Mutations in an antibody Fv modelled against KhtT

The Fv covered a largely helical, polar surface of KhtT, a K(+)/H(+) antiporter subunit from Bacillota, together with an adjoining loop. All structures were computed, and every gain, loss or absence of effect described here was likewise an estimate from computation. Residues were numbered sequentially along each chain, and binder positions are marked VH or VL.

Target: MINGKSEAQYQTIARDIASRIINNEWVENQMISGRSLLSSEYNVSPETIRRALALLSDMKVVSIKKNVGVYILSIDNAKRYLSAFDETKNQRDMQNELKQLIEKNSIINKRMHELLSMLIKSQNTISYIKSRFPDYEVKISSDSKLIGKNIGSIRFWQNTQATIIAIKRGQSVIISPGPDAELYENDTVVFVGSSSAVEKVHLYLNG

Starting design: VH: EVQLQQSGPELVKPGASVKISCKASGYTFTSFSMNWVKQSHGKNLEWIGLINPREGNIRYNQKFKGKATLTVDKSSRTAYMELLSLTSEDSAVYYCARFQYFGGNKHVWGAGTTVTVSS VL: DIQMTQTTSSLSASLGDRVTISCRASQDVISELHWYQQKPDGTVNLLIFYADNLQSGVPSRFSGSGSGTDYSLTISNLEQEDIATYFCQQSYGGPITFGGGTKLEIK

Predicted complex (target, then binder):
Amino acid sequence: MINGKSEAQYQTIARDIASRIINNEWVENQMISGRSLLSSEYNVSPETIRRALALLSDMKVVSIKKNVGVYILSIDNAKRYLSAFDETKNQRDMQNELKQLIEKNSIINKRMHELLSMLIKSQNTISYIKSRFPDYEVKISSDSKLIGKNIGSIRFWQNTQATIIAIKRGQSVIISPGPDAELYENDTVVFVGSSSAVEKVHLYLNG
Amino acid sequence: EVQLQQSGPELVKPGASVKISCKASGYTFTSFSMNWVKQSHGKNLEWIGLINPREGNIRYNQKFKGKATLTVDKSSRTAYMELLSLTSEDSAVYYCARFQYFGGNKHVWGAGTTVTVSS
Amino acid sequence: DIQMTQTTSSLSASLGDRVTISCRASQDVISELHWYQQKPDGTVNLLIFYADNLQSGVPSRFSGSGSGTDYSLTISNLEQEDIATYFCQQSYGGPITFGGGTKLEIK
Repeated sequence: MINGKSEAQYQTIARDIASRIINNEWVENQMISGRSLLSSEYNVSPETIRRALALLSDMKVVSIKKNVGVYILSIDNAKRYLSAFDETKNQRDMQNELKQLIEKNSIINKRMHELLSMLIKSQNTISYIKSRFPDYEVKISSDSKLIGKNIGSIRFWQNTQATIIAIKRGQSVIISPGPDAELYENDTVVFVGSSSAVEKVHLYLNG
Repeated sequence: EVQLQQSGPELVKPGASVKISCKASGYTFTSFSMNWVKQSHGKNLEWIGLINPREGNIRYNQKFKGKATLTVDKSSRTAYMELLSLTSEDSAVYYCARFQYFGGNKHVWGAGTTVTVSS
Repeated sequence: DIQMTQTTSSLSASLGDRVTISCRASQDVISELHWYQQKPDGTVNLLIFYADNLQSGVPSRFSGSGSGTDYSLTISNLEQEDIATYFCQQSYGGPITFGGGTKLEIK
């Protein structure tokens, strides 16, 4: 990783000099102070100032004449330099914001899964559902053809007349799984329906 | 360390002029322009202009052309602003400032000079 | 001239609050936008330069954001010492111009 302070400094100093030019601290064709004075004022090496002035010279903001000095060429080009610098910074800032938003979304998703797990472990939630809506369970055998498919794609209700209310997976329970929820080997499907649906569910999942 | 020391308060009559000073220390006086800012009613800030001490070139906010005159004395490292034909609208606090955004404690304002124009 | 507008002229907030002060330019100032704090005694300090760069020695609870014509200063975890008036200032074009200021008071 490059030392961001040193590399950023000469670019930021070039921006600062361009800003001073557009605010009329120097006028076109004026010779500006030498590298040693600018080095002292910015508290950086003369080489850092040279790199900053080179950036401005490349954009025709200044002209560097060896053994003569540095001249202001164009205030308009100083504005163009600042616009180009701003565009690059804005692109970098947008990339950083996107990265932060991705990280925040990951944290939110993790917390949502934690809360769901805690609700699944709540005996009151499961007990209330069972007391009001008798439910049935069928375990998906390891040779089921439905492993890896999601609930929506298998048309579970249409084929069984039962409604899935949870999937038990190891020590966790997925309450009210959406149509995108995938069926894994050894999942237990918890559903409600008539007693006759139990056989249909068993045959559909494992037959 | 960069410091800007401004002259003290002025009580002046309408129609008169006043000259306020700003003595700089802690930097090479000729390397940076001196800016002047007016603050009216303790809130509204207006940029008056700048003077480049090396070349003597001056930029005025058009609003203050004819009202303010900026000068420097390089030997005493002092910038001056003279306000002409004073009216009650010129009653304000006037700041000198060195505008350097990057570079730490080198963006410095003076403490301000209060000018009061009394009838 | 580029007009700088701070629509909120005064704010009242509690210690520990997060506040945001807005500044709008009449045209794109390409992040040539700076924030100042003026203490009640008149002292003016640069807080933020080039839209989002924190000045040396300024507490990290201050931050700046924005681009184009819309800029913001955010103060997180408000402290008693933050009682001040806050100004934005553009350095992009024409005469340097300032916003009208936002006075911050702590309840």

Initially, VH lay against target R20, E25 and E41, with CDR-H3 reaching T12, D16 and Y42, while VL met R15, S19, N23 and the helix bearing L82, D86 and K89. Each variant was made from the running best and compared with it.

VH S31P was predicted to destabilize the complex severely. The CDR-H1 serine had rested against target E41 and hydrogen-bonded to R20 through its backbone. The variant could not be placed reliably, perhaps because proline restricted the loop's conformation.

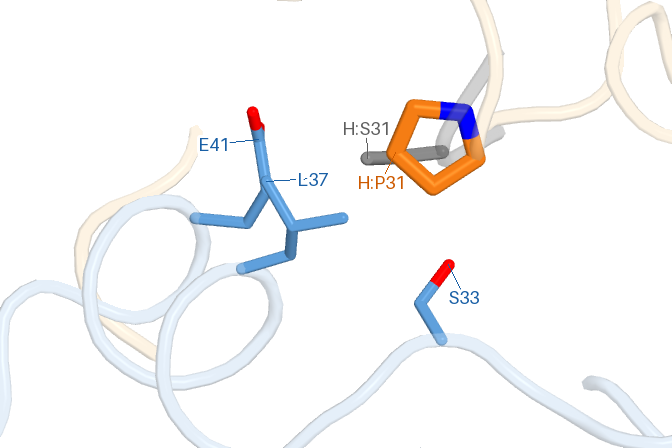
VH S31P overlaid on the earlier pose near target L37 and E41, with the old side chain gray, the new one orange and target residues blue. These views use one predicted model apiece and draw its polar contacts as dashes; the description keeps to bonds found in a majority of the models.

With VH R59D, the Fv was expected to be a much weaker binder. The CDR-H2 arginine had lain against target N24, and no dependable arrangement emerged without it. Aspartate probably lacked the reach and brought negative charge toward the loop carrying E25.

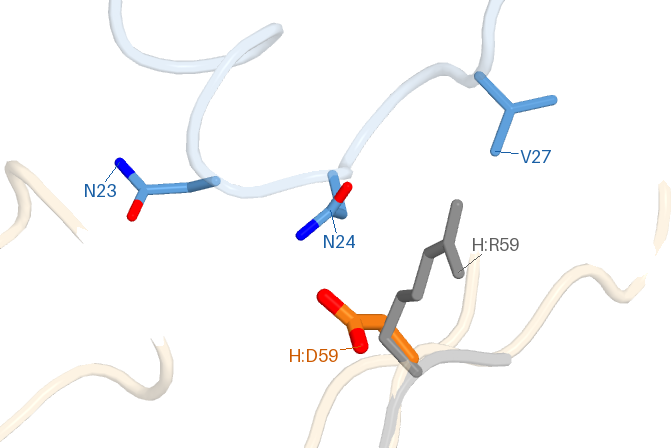
VH R59D overlaid on the earlier pose beside target N23, N24 and V27.

VL S91A was predicted to boost binding and became the running best. This CDR-L3 position hydrogen-bonded to target N23 through its backbone both before and after, so the hydroxyl appeared dispensable. Hydrogen bonds to R15, S40 and E41 were lost elsewhere, leaving the gain unexplained by the contacts.

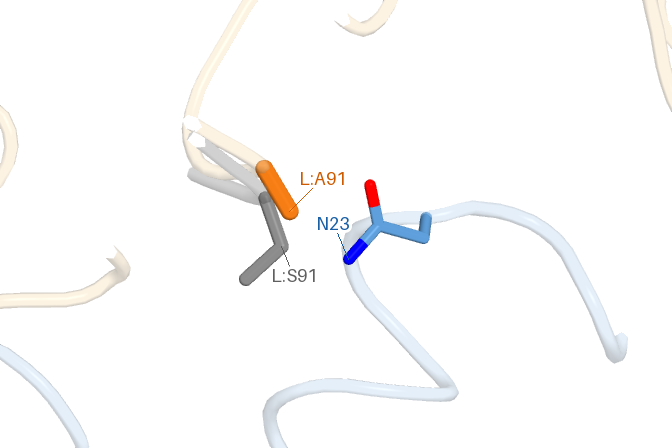
VL S91A beside target N23.

VH E55Y was predicted to diminish binding sharply. The glutamate in CDR-H2 had leaned on target Q30, and the tyrosine variant found no convincing placement. A rigid ring may have been too bulky against this strand.

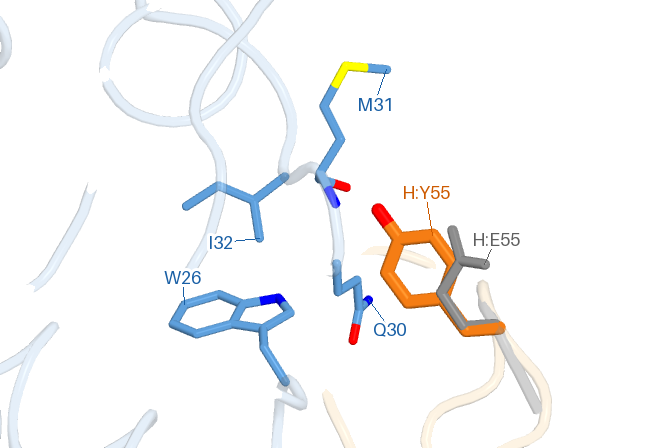
VH E55Y overlaid on the earlier pose near target W26, Q30 and I32.

VL I30V+N53D was expected to be a stronger binder, and both mutations were carried forward. The smaller valine in CDR-L1 retained isoleucine's contacts with target L82 and D86 and added S83. In CDR-L2, the asparagine had no lasting contact, and aspartate only grazed I2. VL E32 gained packing against L82, while VH R59 lost a hydrogen bond to N23. Neither mutation could be credited alone.

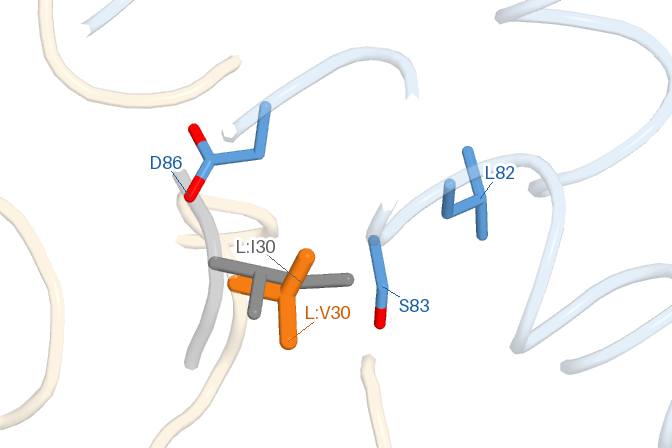
VL I30V against target L82, S83 and D86.

For VH N57H, the prediction was greatly diminished binding. The CDR-H2 asparagine had brushed target N24, E25, V27 and Q30. Histidine pressed against V27, but the Fv shifted, losing VH E55's contact with Q30 and VL Y50's hydrogen bond to S19. The ring apparently needed more room than was available.

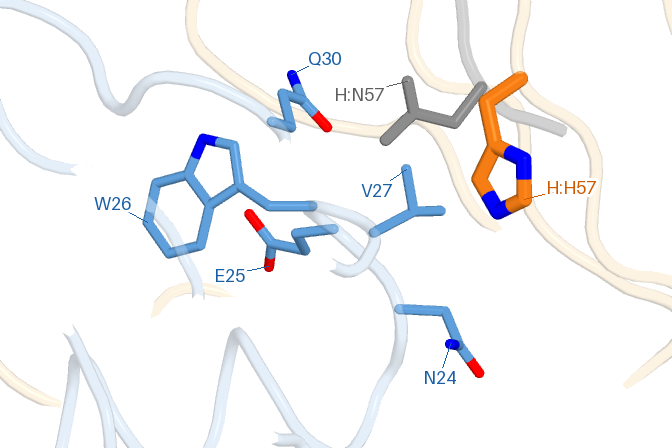
VH N57H near target N24, E25, V27 and Q30.

VH N52D+F102L was predicted to destabilize the complex greatly. N52 in CDR-H2 had hydrogen-bonded to the backbone of target E25, and F102 in CDR-H3 had covered T12, I13, D16 and Y42. No reliable complex was obtained. Aspartate would remove a side-chain hydrogen-bond donor and add negative charge near E25, but its effect could not be separated from leucine's.

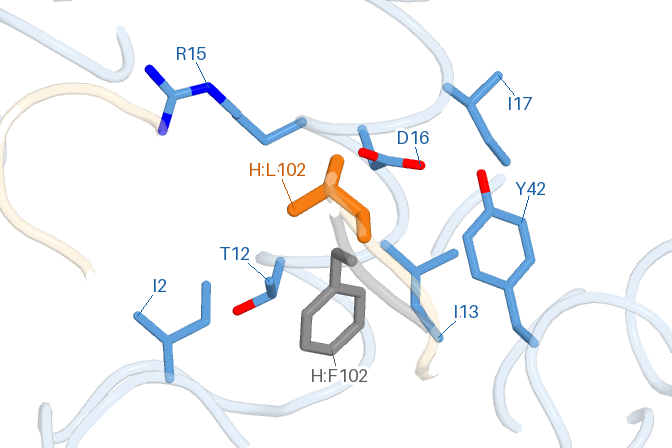
VH F102L overlaid on the earlier pose among target T12, I13, D16 and Y42.

A far weaker binder was expected from VL D52N+I96E, whose placement was uncertain. D52 in CDR-L2 had formed a salt bridge with target K89, despite lying near the acidic D93, and I96 in CDR-L3 had just reached N23. Neutralizing the bridge, putting charge at a hydrophobic position, or both could have been responsible.

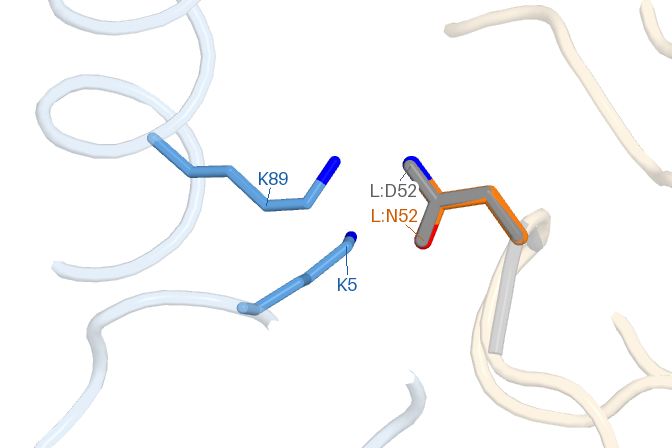
VL D52N overlaid on the earlier pose near target K5 and K89.

VH F102P was predicted to diminish binding drastically. With no credible placement, nothing could be seen to replace phenylalanine's packing on target T12, I13, D16 and Y42. Proline may have constrained CDR-H3 unfavorably.

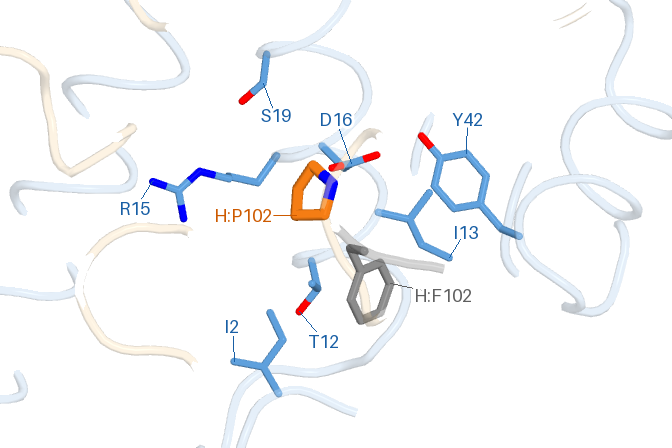
VH F102P overlaid on the earlier pose near target T12, I13, D16 and Y42.

VH F99R was predicted to stabilize the complex and was kept. This CDR-H3 phenylalanine had made no persistent target contact, whereas arginine formed a salt bridge with E25. Its length and positive charge probably let an unused position engage the acidic loop residue.

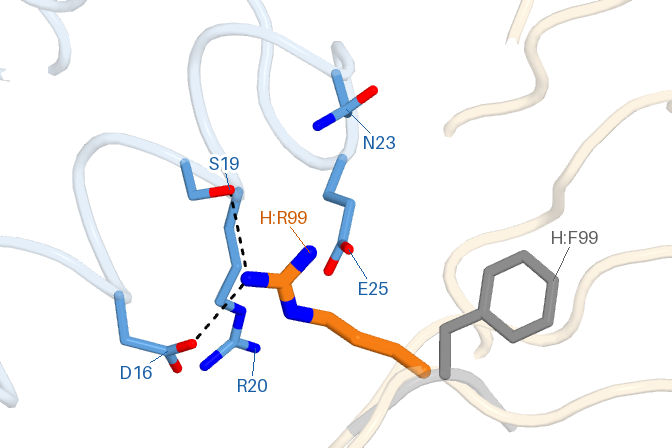
VH F99R among target D16, R20 and E25.

VH Y101P left predicted binding essentially unchanged and was not retained. The tyrosine had no consistent target contact; proline settled against R20 and Y42, while VH S31 lost its backbone hydrogen bond to R20. These changes may have offset each other, and proline was evidently tolerated at this point in CDR-H3.

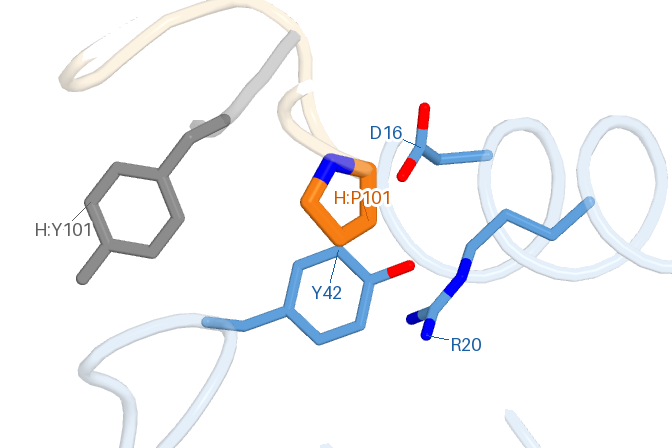
VH Y101P near target D16, R20 and Y42, with the earlier binder overlaid on the new pose.

VH S31K + VL Y92F was expected to bind about as well as the running best, which stayed in place. Lysine kept serine's contact with target E41 and exchanged the R20 hydrogen bond for one to S40. In CDR-L3, phenylalanine lay against I22 and K79 as tyrosine had, suggesting that the ring supplied that contact.

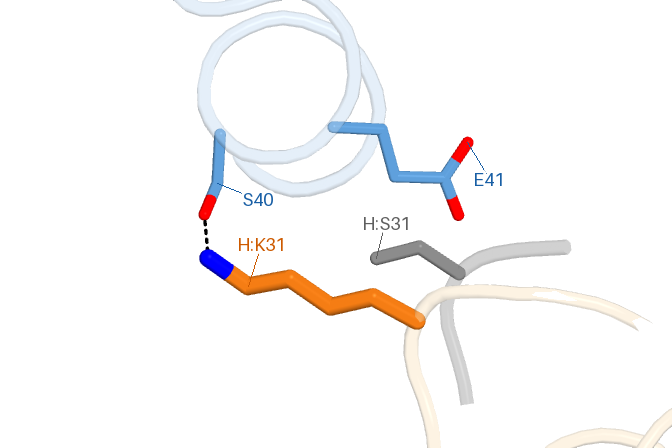
VH S31K beside target S40 and E41.

VH F102V was predicted to boost binding and joined the running best. Valine kept phenylalanine's contacts with target T12, D16 and Y42 but gave up I13. A compact branched side chain may have fitted this partly polar patch more comfortably, without proline's backbone restriction, although the contacts alone did not explain the gain.

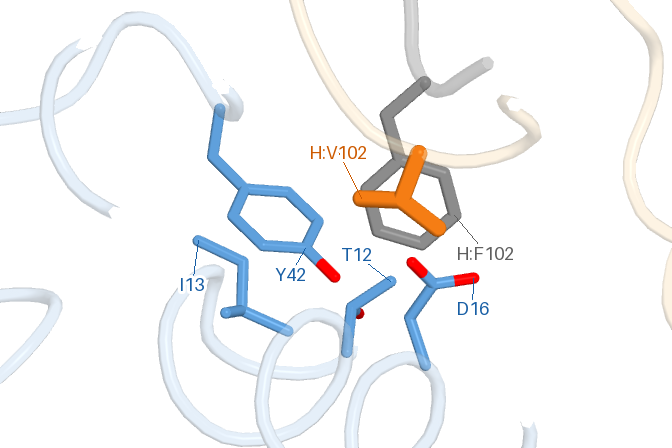
VH F102V against target T12, I13, D16 and Y42.

VH V102P + VL V30K was expected to be a weaker binder and was set aside. Proline touched target T12 and D16 but lost Y42, which VH Y101 now contacted. Lysine kept the contacts with R15 and D86 and hydrogen-bonded to S83, but gave up valine's hydrophobic contact with L82. The earlier proline variant made VH 102 suspect, though either mutation could have contributed.

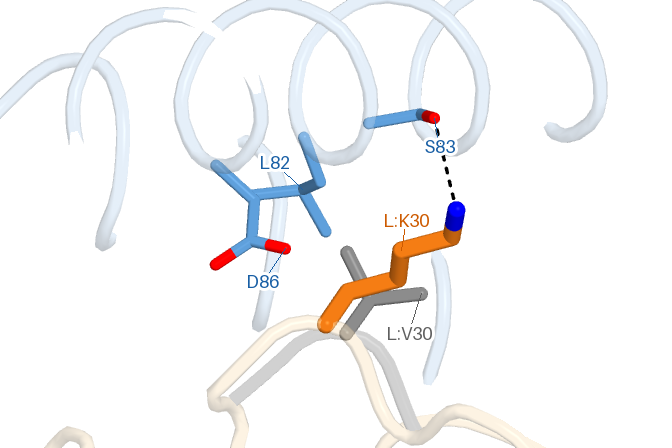
VL V30K near target L82, S83 and D86.

Binding was predicted to diminish markedly with VH S33H. The CDR-H1 serine had both touched and hydrogen-bonded to target E25, whereas histidine only touched it. The Fv moved, and VH F32, N52 and E55 lost contacts with E41, E25 and Q30, respectively. The site probably required a small polar side chain.

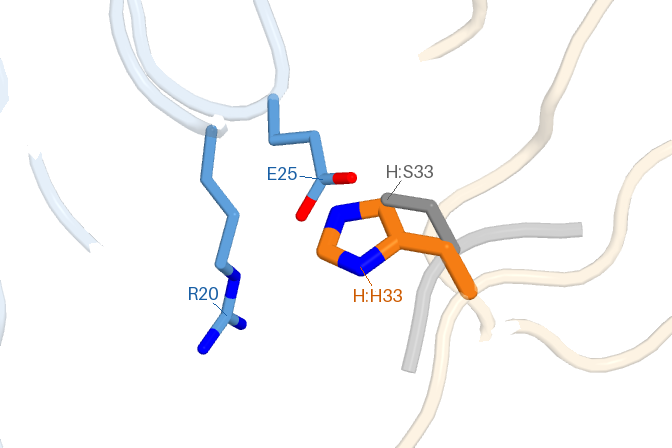
VH S33H near target R20 and E25.

VH S31Y had no appreciable effect on the predicted stability of the complex and was not adopted. Serine had by then only skimmed target R20 and E41, while tyrosine spread across L37, S40 and E41. Its added packing may have been cancelled by the loss of the VH F32 and Q100 contacts with E41.

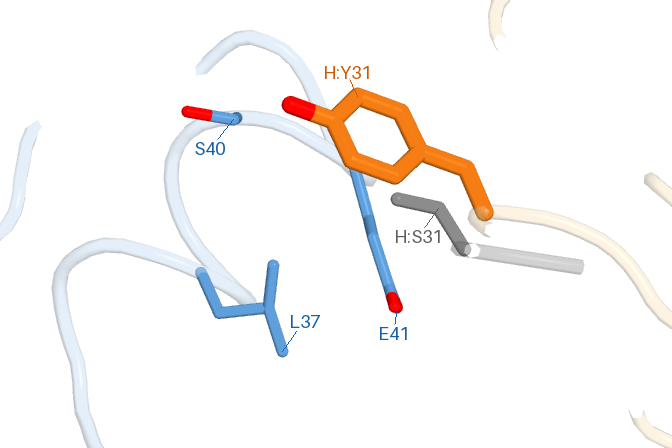
VH S31Y against target L37, S40 and E41.

The best design overall combined VH F99R+F102V with VL I30V+N53D+S91A. Its interface was modelled with confidence, and it was expected to be a much stronger binder than the starting Fv.

Final design: VH: EVQLQQSGPELVKPGASVKISCKASGYTFTSFSMNWVKQSHGKNLEWIGLINPREGNIRYNQKFKGKATLTVDKSSRTAYMELLSLTSEDSAVYYCARRQYVGGNKHVWGAGTTVTVSS VL: DIQMTQTTSSLSASLGDRVTISCRASQDVVSELHWYQQKPDGTVNLLIFYADDLQSGVPSRFSGSGSGTDYSLTISNLEQEDIATYFCQQAYGGPITFGGGTKLEIK

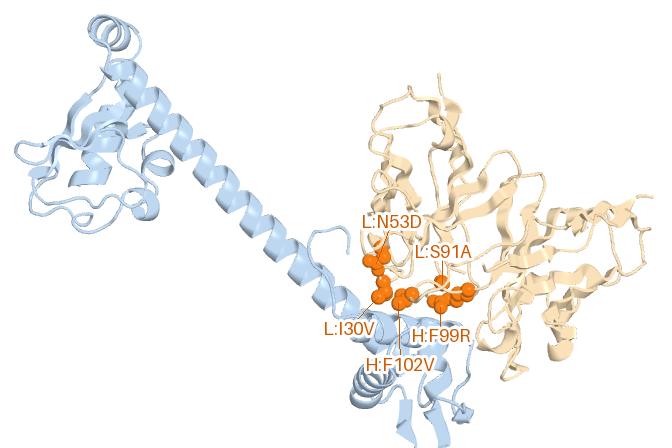
The final complex, with the target pale blue, the binder pale orange and the mutated side chains as orange spheres.

Taken together, the predictions favored polar and charged partners around target E25: a small hydrogen-bonding side chain at VH 33, asparagine at VH 52 and arginine at VH 99, which in the final model bridged both D16 and E25 despite nearby R20. They also favored retaining VH E55, N57 and R59 along target N24 and Q30, and small nonpolar residues at VH 102 (valine) and VL 91 (alanine).

On the VL side, the preferred design set V30 against target L82, S31 against D86, E32 against R15, Y50 against D16 and S19, and D52 against K89, although none of these was tested alone. VH 31 tolerated large side chains. The predictions argued against proline at VH 31 or 102, rings at VH 33, 55 or 57, and charge reversal at VH 59.